A glutamate on a strand of the target, a bacterial DUF2442 domain-containing protein, sits beside an aspartate to form an acidic patch. The binder facing it is a nanobody (VHH).

Target: MSTYTFPREARIHQVRFDNECIHVKLLDGRVISVPLQWIPTLYNAMPEEREKYEINQNRTMIIWDPDRSTINDEVSIADYIEQKKEIPNVWS

Starting binder: QVQLVESGGGLVQAGGSLRLSCAASGSLLSKFNVGWYRQAPGKQREVVATSNRGGRTRYADSVKGRFTISRDNDKNTVDLQMNNLKPEDTADYYCRAMQVKRFGDVEDYWGQGTQVTVSS

Modelled complex:
């Protein structure tokens, strides 16, 4: 019986932005890149407001507190890992 | 302190429609991820539809194309439009508001539920 399993649920290590995407590096080494246009609250915000995020304790979500940023949103990384038809796959 | 009150449930024939509404008091729903859940007799409570506070929605496969979740921030409500109802949609329907805070604190509120019965 095989005992191999994927070691961990996707957990966020690092988040960075450029003009087009949010890039999320996971603890297991994967990098997920999501177009900002797919997340209008991020796309329409000033770049400095995007930087006012927090990562939850389980490292599964990126959270913007509307009391600290103009952004009122949360991004769960699991939403973008298994939706290859709807999100461009930058990992192959 | 948030209170959630569901309404709009009832008896409907298969193929019919119902609109459920969840009214919140004590806080603005715009601060919360919201959703509708259901529980049929003898079964576990399951997710039906969710709307995150950024406006993205998700649906259970069994209701996609038939149910629509929507928010009205002016009324402080979240609604579930249910079309083409089937007997397997019979359940108690619950509204949920959930917020994850900066340090992992969670606010999680449930309504008391509203019964939907779909007859064949």
């Amino acid at each position: 019986m095989s005992t191999y399993t994927f070691p961990r649920e996707a957990r966020i290590h690092q988040v960075r932005f450029d003009n087009e995407c949010i890039h999320v590096k996971l603890l297991d080494g994967r990098v997920i890149s999501v177009p900002l246009q797919w997340i209008p609250t991020l796309y329409n915000a000033m770049p400095e407001e995007r930087e006012k995020y927090e990562i939850n304790q389980n490292r599964t979500m990126i959270i913007w507190d509307p009391d600290r940023s103009t952004i009122n949103d949360e991004v769960s990384i699991a939403d973008y890992i298994e939706q290859k038809k709807e999100i461009p796959n930058v990992w192959s | 302190q948030v209170q959630l009150v569901e309404s709009g449930g009832g008896l409907v024939q298969a193929g019919g429609s119902l609109r459920l509404s969840c009214a919140a008091s004590g806080s603005l729903l715009s601060k919360f991820n919201v959703g509708w859940y259901r529980q049929a007799p003898g079964k576990q409570r399951e997710v039906v539809a969710t709307s995150n506070r950024g406006g993205r929605t998700r649906y259970a496969d069994s209701v996609k194309g038939r149910f629509t979740i929507s928010r009205d921030n002016d009324k402080n409500t979240v609604d579930l439009q249910m079309n083409n109802l089937k007997p397997e949609d019979t359940a108690d329907y619950y509204c949920r508001a959930m917020q994850v805070k900066r340090f992992g604190d969670v606010e999680d509120y449930w309504g008391q539920g509203t019964q939907v019965t779909v007859s064949s």

All structures and outcomes here are computed, not measured, so real binding may differ. Numbering is sequential along each chain, with no antibody scheme.

That glutamate is E74, and its neighbor is D73. The binder meets them mainly with CDR2, while CDR1 reaches target N72 and E74, and CDR3 reaches target E54. Each mutant alters the current lead, initially the starting binder, and is compared with it.

## Mutant 1

Q: What do N52->A and R53->P in CDR2 do alongside R102->L in CDR3?

A: The modelled interaction gets much weaker, with no reliable pose. Binder N52 hydrogen-bonds to target D73 and E74, while R53 and R102 form salt bridges with target E74 and E54, respectively. Nonpolar replacements cannot supply these bonds.

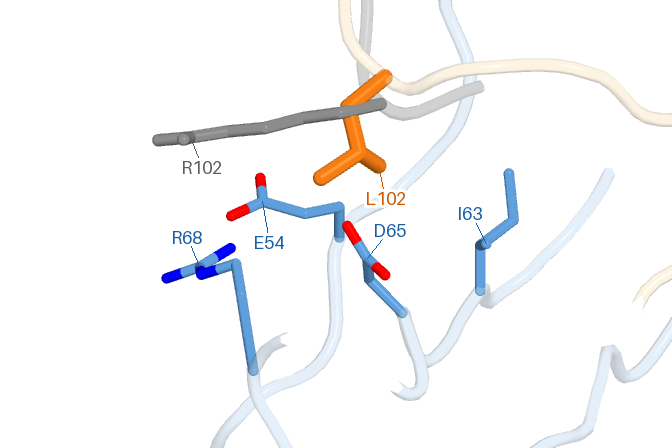
R102->L overlaid on the lead's pose near target E54 and R68, with the old side chain gray, the new orange and target residues blue. These views use one predicted model apiece and draw its polar contacts as dashes; some don't hold up in repeat predictions, and the text doesn't count them.

## Mutant 2

Q: How do R53->S, G54->N and R102->G fare?

A: Predicted binding weakens sharply, and the placement is uncertain. Both arginine salt bridges are forfeited, and a side chain appears at binder position 54, whose backbone bonds to target D73. Any of these could be responsible.

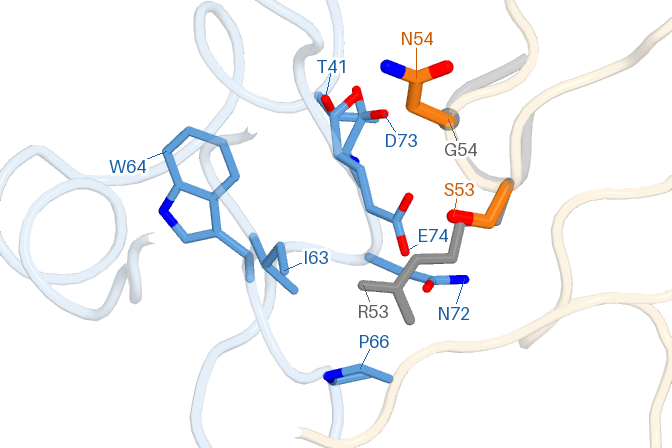
R53->S and G54->N on the lead's pose near target N72, D73 and E74.

## Mutant 3

Q: What happens with N33->P alone, in CDR1?

A: The modelled interaction becomes far weaker, leaving no dependable pose. Proline cannot donate the hydrogen bond that binder N33 gives target E74, which may matter in this background.

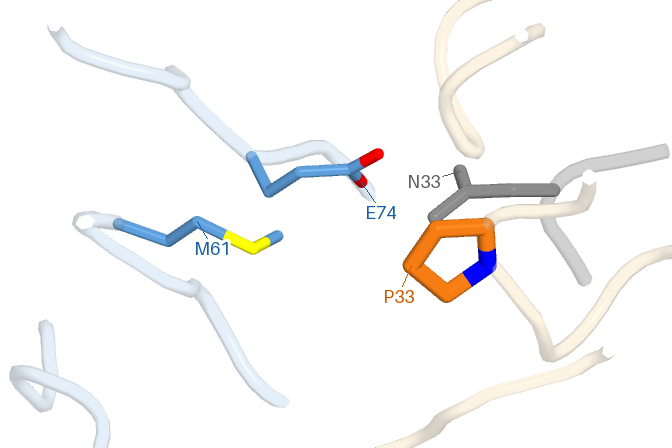
N33->P near target M61 and E74.

## Mutant 4

Q: What follows from G54->D, R102->S and F103->I?

A: Modelled binding drops steeply, without a settled pose. Aspartate at binder position 54 may repel target D73, and serine cannot keep the salt bridge to target E54. Binder F103 only grazes target Q57.

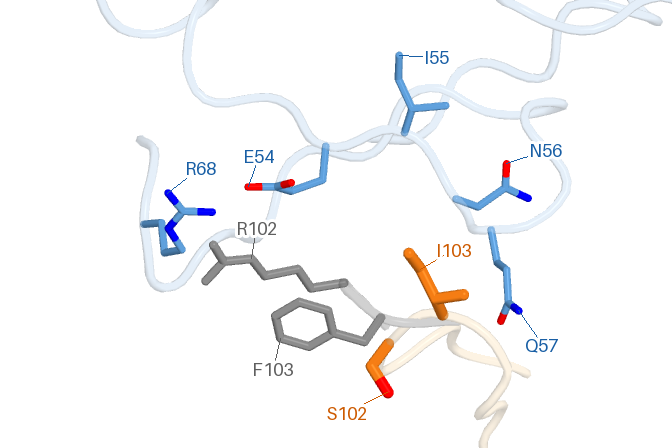
R102->S and F103->I on the lead's pose near target E54 and Q57.

## Mutant 5

Q: What does R102->K do by itself?

A: It makes the modelled interaction much weaker and the pose unreliable. Binder R102 lies against target E54 and pairs with its charge, though target R68 is close. Lysine is also positive, so the contacts do not explain so large a loss.

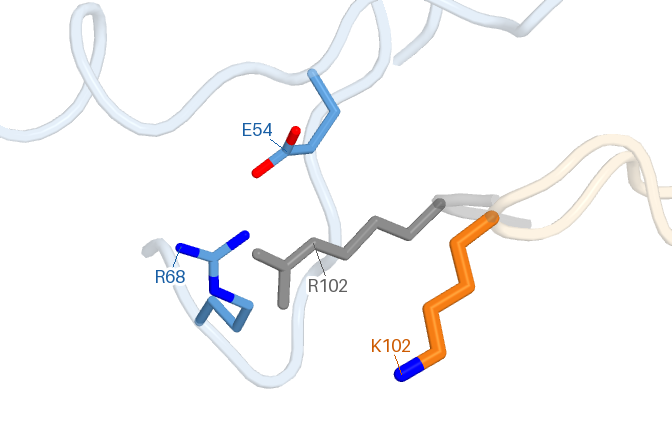
R102->K on the lead's pose near target E54 and R68.

## Mutant 6

Q: What is the effect of G54->I?

A: Predicted binding is far weaker, with no trustworthy placement. Binder G54 bonds to target D73 through its backbone. A branched side chain probably crowds this close approach or strains the loop.

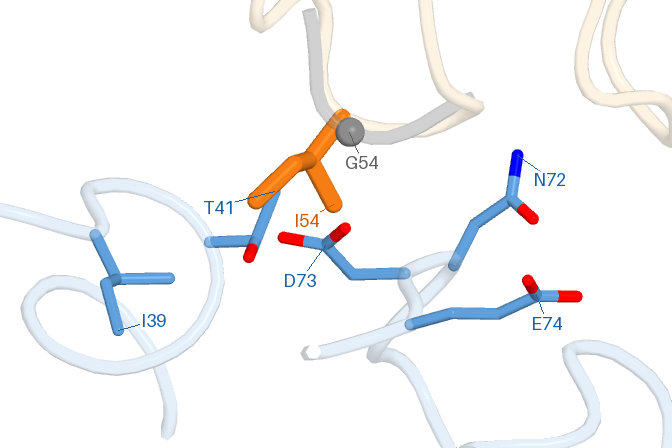
G54->I on the lead's pose near target T41, N72 and D73.

## Mutant 7

Q: What if N33->P and R102->K are combined with D105->L in CDR3?

A: The modelled interaction gets stronger, and this becomes the current lead. Binder P33 rests against target E74 in place of the hydrogen bond. K102 still lies along target E54, without the salt bridge or the close approach to target R68.

Neither residue at binder position 105 makes a steady contact, so the contacts do not explain why two substitutions that hurt separately succeed here. Removing a negative charge may suit this acidic site, but D105->L is never tested alone.

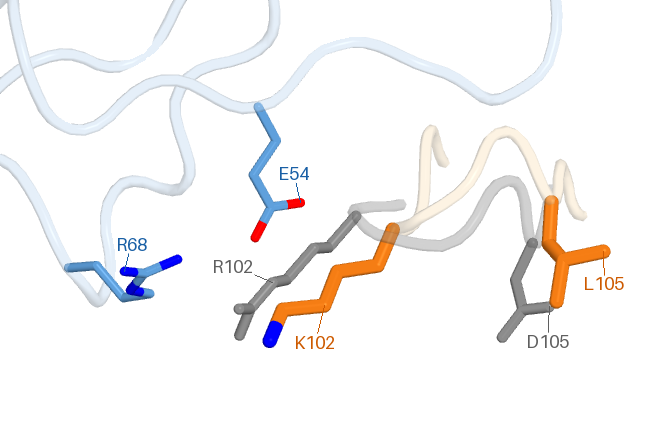
R102->K and D105->L near target E54 and R68.

## Mutant 8

Q: How does the binder respond to P33->M, K102->N and F103->R?

A: The modelled interaction strengthens, and all three substitutions enter the current lead. Binder M33 keeps the contact with target E74 and also reaches W91, a good partner for a flexible, nonpolar side chain. Binder N102 stays against target E54, hydrogen-bonds to it, and gains a backbone-to-backbone bond with Q57. R103, like the phenylalanine, only brushes target Q57.

Elsewhere, binder N52 gains a bond to the target's E74 side chain, and binder V100 loses contact with target I63. No single substitution can be credited.

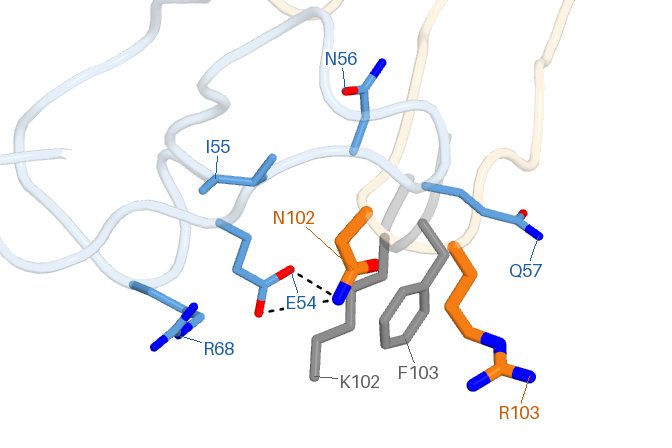
K102->N and F103->R near target E54, N56 and Q57.

## Mutant 9

Q: What comes of R53->S and G54->L with R96->Y in CDR3?

A: A much weaker modelled interaction results, with no credible pose. Serine is too short to mimic binder R53, which spans target W64, N72, D73 and E74. Leucine may crowd position 54, and binder R96's bond to the target's W91 backbone is also at risk.

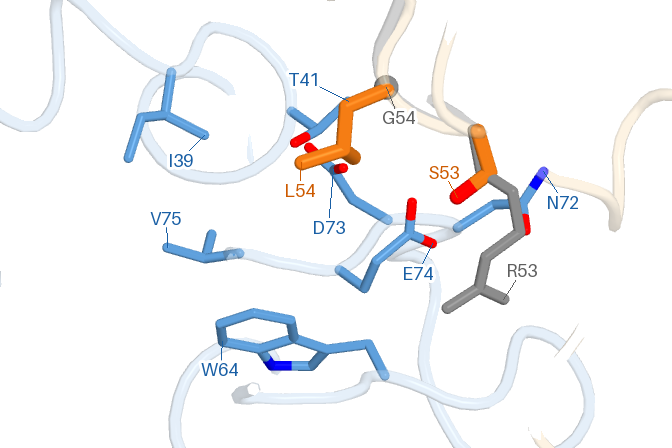
R53->S and G54->L on the lead's pose near target W64, D73 and E74.

## Mutant 10

Q: How do S51->K and R56->T in CDR2 fare with K101->Y in CDR3?

A: Predicted binding falls heavily, and the pose is unresolved. Threonine cannot replace binder R56's salt bridge to target D73, a plausible cause. Binder S51 only skims target W91, and K101 skims target N56 and I63, though larger replacements might still disturb the loops.

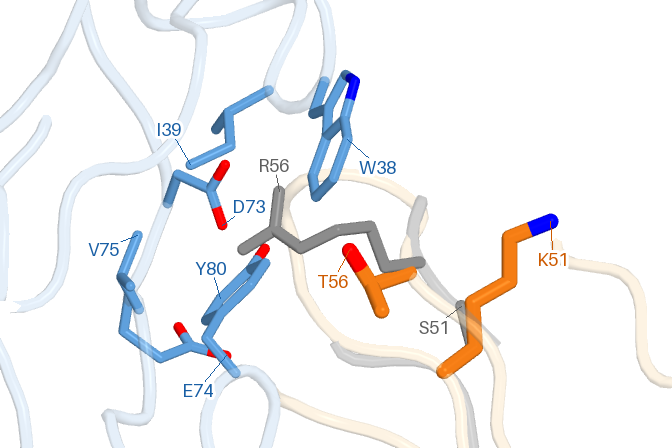
R56->T and S51->K on the lead's pose near target D73, E74 and V75.

## Mutant 11

Q: What do N52->A, R58->Y and K101->I do?

A: They leave the modelled interaction far weaker and the placement doubtful. Alanine lacks the amide with which binder N52 bonds to target D73 and E74. Tyrosine lacks the charge that pairs binder R58, in CDR2, with D79 on a target helix.

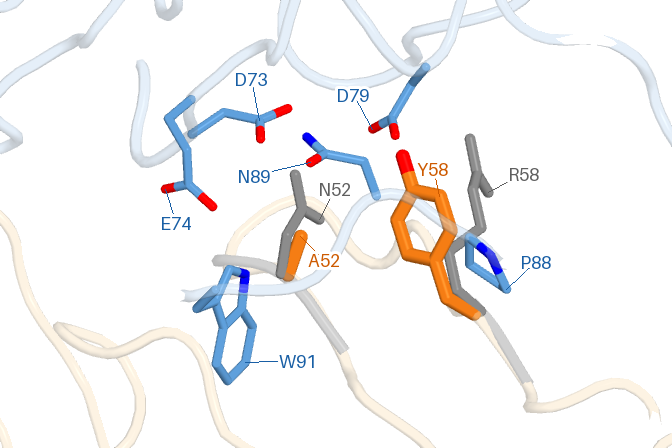
N52->A and R58->Y on the lead's pose near target D73, E74 and D79.

## Mutant 12

Q: What happens with R53->Q, R58->V and R103->S?

A: The modelled interaction weakens greatly, and no pose is convincing. Glutamine can hydrogen-bond but cannot form binder R53's salt bridge to target E74, and valine gives up the one to target D79. Losing three positive charges probably suits this acidic surface poorly.

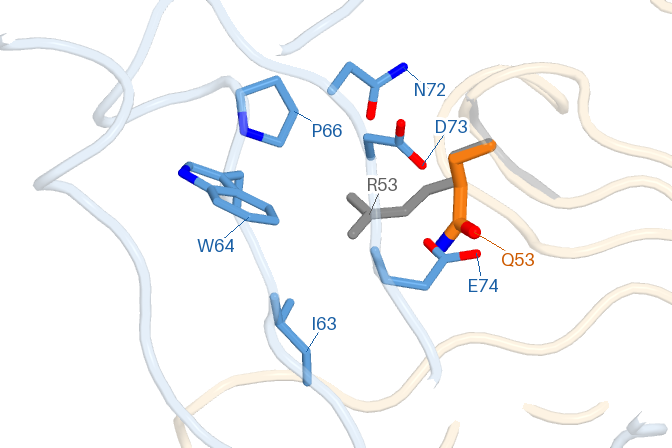
R53->Q on the lead's pose near target W64, D73 and E74.

## Mutant 13

Q: How does V34->I in CDR1 fare with R53->S and R58->L?

A: Modelled binding is much weaker, with the pose in doubt. Binder V34 hardly meets target W91, so the likelier cause is removal of the arginines that pair with target E74 and D79.

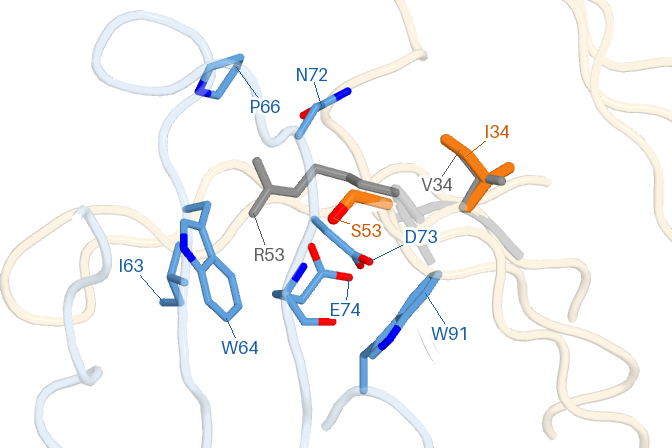
R53->S and V34->I on the lead's pose near target E74 and W91.

## Mutant 14

Q: What results from S30->G in CDR1 with G54->T and R58->S?

A: The predicted interaction is far weaker and has no stable placement. Binder S30 bonds to target N72 through its backbone, which glycine could retain, albeit more loosely. Threonine may crowd the approach to target D73, and serine forfeits the salt bridge to target D79.

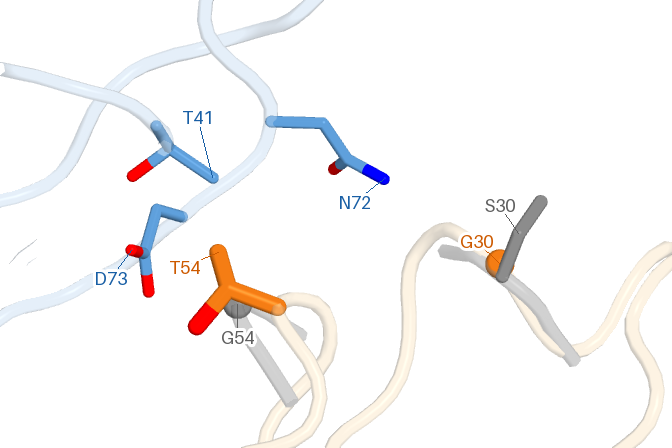
G54->T and S30->G on the lead's pose near target N72 and D73.

## Mutant 15

Q: What does N102->K do alone?

A: The modelled interaction grows stronger, making this the current lead. Binder K102 loses the hydrogen bond to target E54 but still lies against it and keeps the backbone bond to Q57. Its charge may complement E54, although no salt bridge appears. Since lysine hurt in place of arginine in mutant 5, its value seems to depend on context.

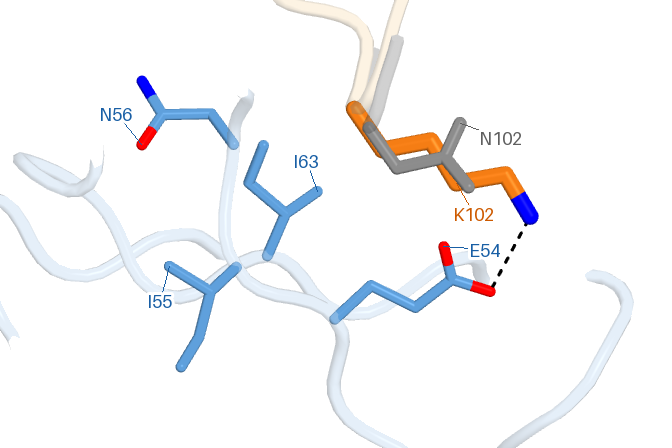
N102->K near target E54, N56 and I63.

## Mutant 16

Q: What is the outcome of M33->V, V34->L and R56->T?

A: Predicted binding weakens markedly, with no reliable pose. Valine is probably too short to span target E74 and W91 as binder M33 does, and threonine gives up the salt bridge to target D73. Binder V34 has little contact to lose.

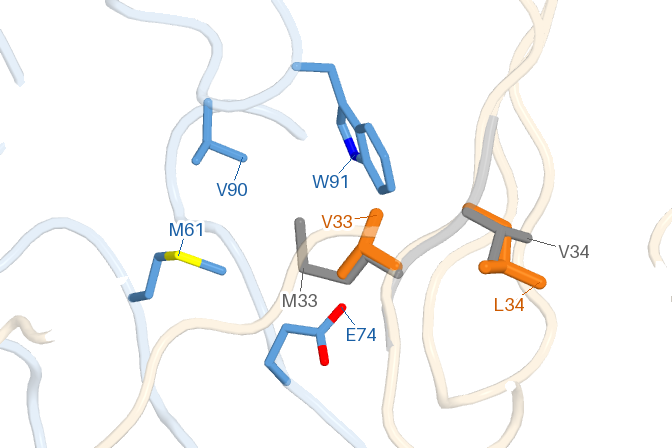
M33->V and V34->L on the lead's pose near target E74 and W91.

## Mutant 17

Q: How do S51->G and R58->Y fare with G104->A in CDR3?

A: The modelled interaction gets far weaker, and its geometry is uncertain. Tyrosine cannot keep the salt bridge to target D79. Binder S51 and G104 only graze target W91 and Q57, respectively, but adding or removing glycine may reshape a loop.

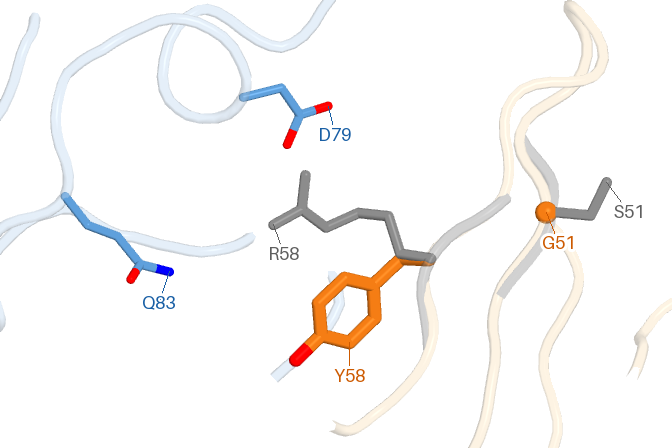
R58->Y and S51->G on the lead's pose near target D79 and Q83.

## Mutant 18

Q: What follows from S51->Y, G54->D and R96->N?

A: Modelled binding declines sharply, without a dependable pose. Aspartate brings like charge toward target D73, asparagine may fall short of the target's W91 backbone, and tyrosine adds bulk to CDR2. Their shares cannot be separated.

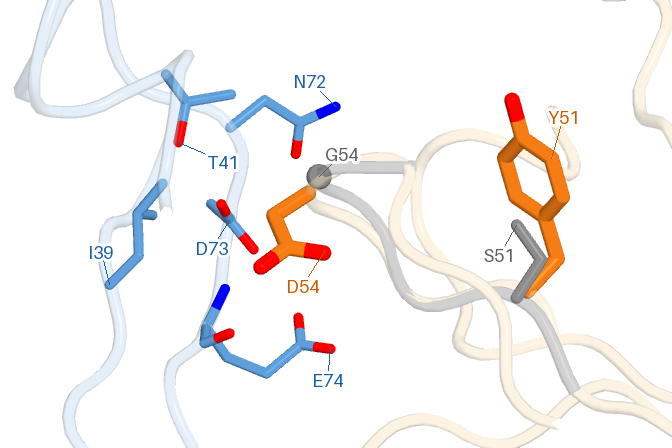
G54->D and S51->Y on the lead's pose near target D73 and E74.

## Mutant 19

Q: What do S30->G, R53->Q and G104->A do together?

A: The modelled interaction is much weaker, and the binder finds no clear placement. Losing binder R53's salt bridge to target E74 is a likely contributor, while the glycine changes may alter the loops facing target N72 and Q57.

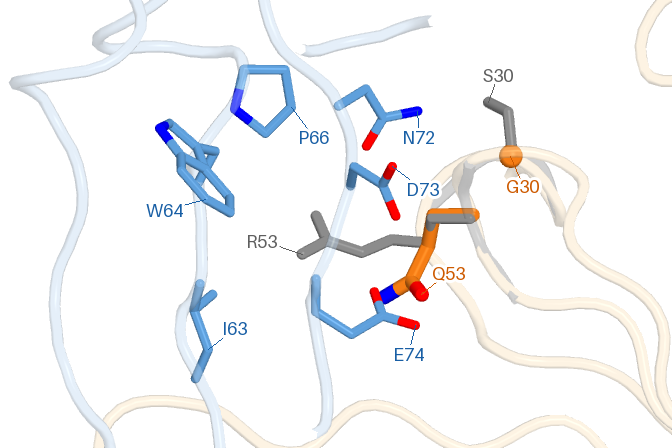
R53->Q and S30->G on the lead's pose near target N72, D73 and E74.

## What the target wants

The best design is mutant 15, which carries N33->M, R102->K, F103->R and D105->L. Its modelled interaction is far stronger than the starting binder's, and its interface is confidently predicted.

Final binder: QVQLVESGGGLVQAGGSLRLSCAASGSLLSKFMVGWYRQAPGKQREVVATSNRGGRTRYADSVKGRFTISRDNDKNTVDLQMNNLKPEDTADYYCRAMQVKKRGLVEDYWGQGTQVTVSS

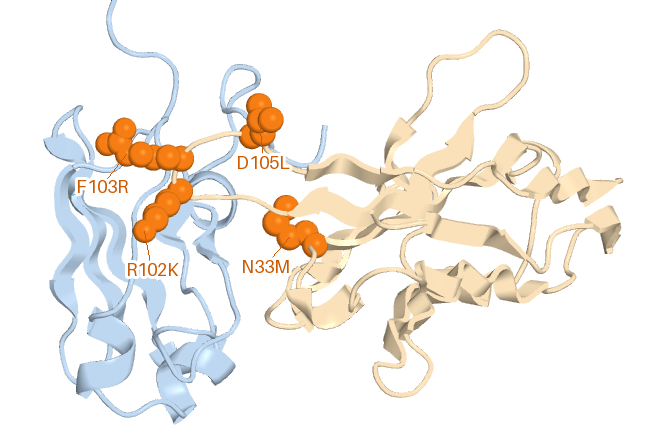
The final complex, with the target pale blue, the binder pale orange and side chains that differ from the start as orange spheres.

The predictions favor a CDR2 rich in positive charge and hydrogen-bond donors. Binder R53, R56 and R58 pair with target E74, D73 and D79, respectively, and N52 bonds to both D73 and E74. Every mutant replacing one of these fares much worse, though always with other substitutions present. Binder position 54 appears to need glycine, with G54->I the direct evidence.

Around this core, the predictions favor methionine at binder position 33, against target E74 and W91, and lysine at 102, along target E54, in the company of R103 and L105. Binder Y37, T50 and R96 also engage target W91, V100 rests on target M61, and the S30 backbone holds target N72.

The predictions argue against neutralizing the CDR2 arginines, putting bulk or negative charge at position 54, and assuming that a substitution behaves alike in every background.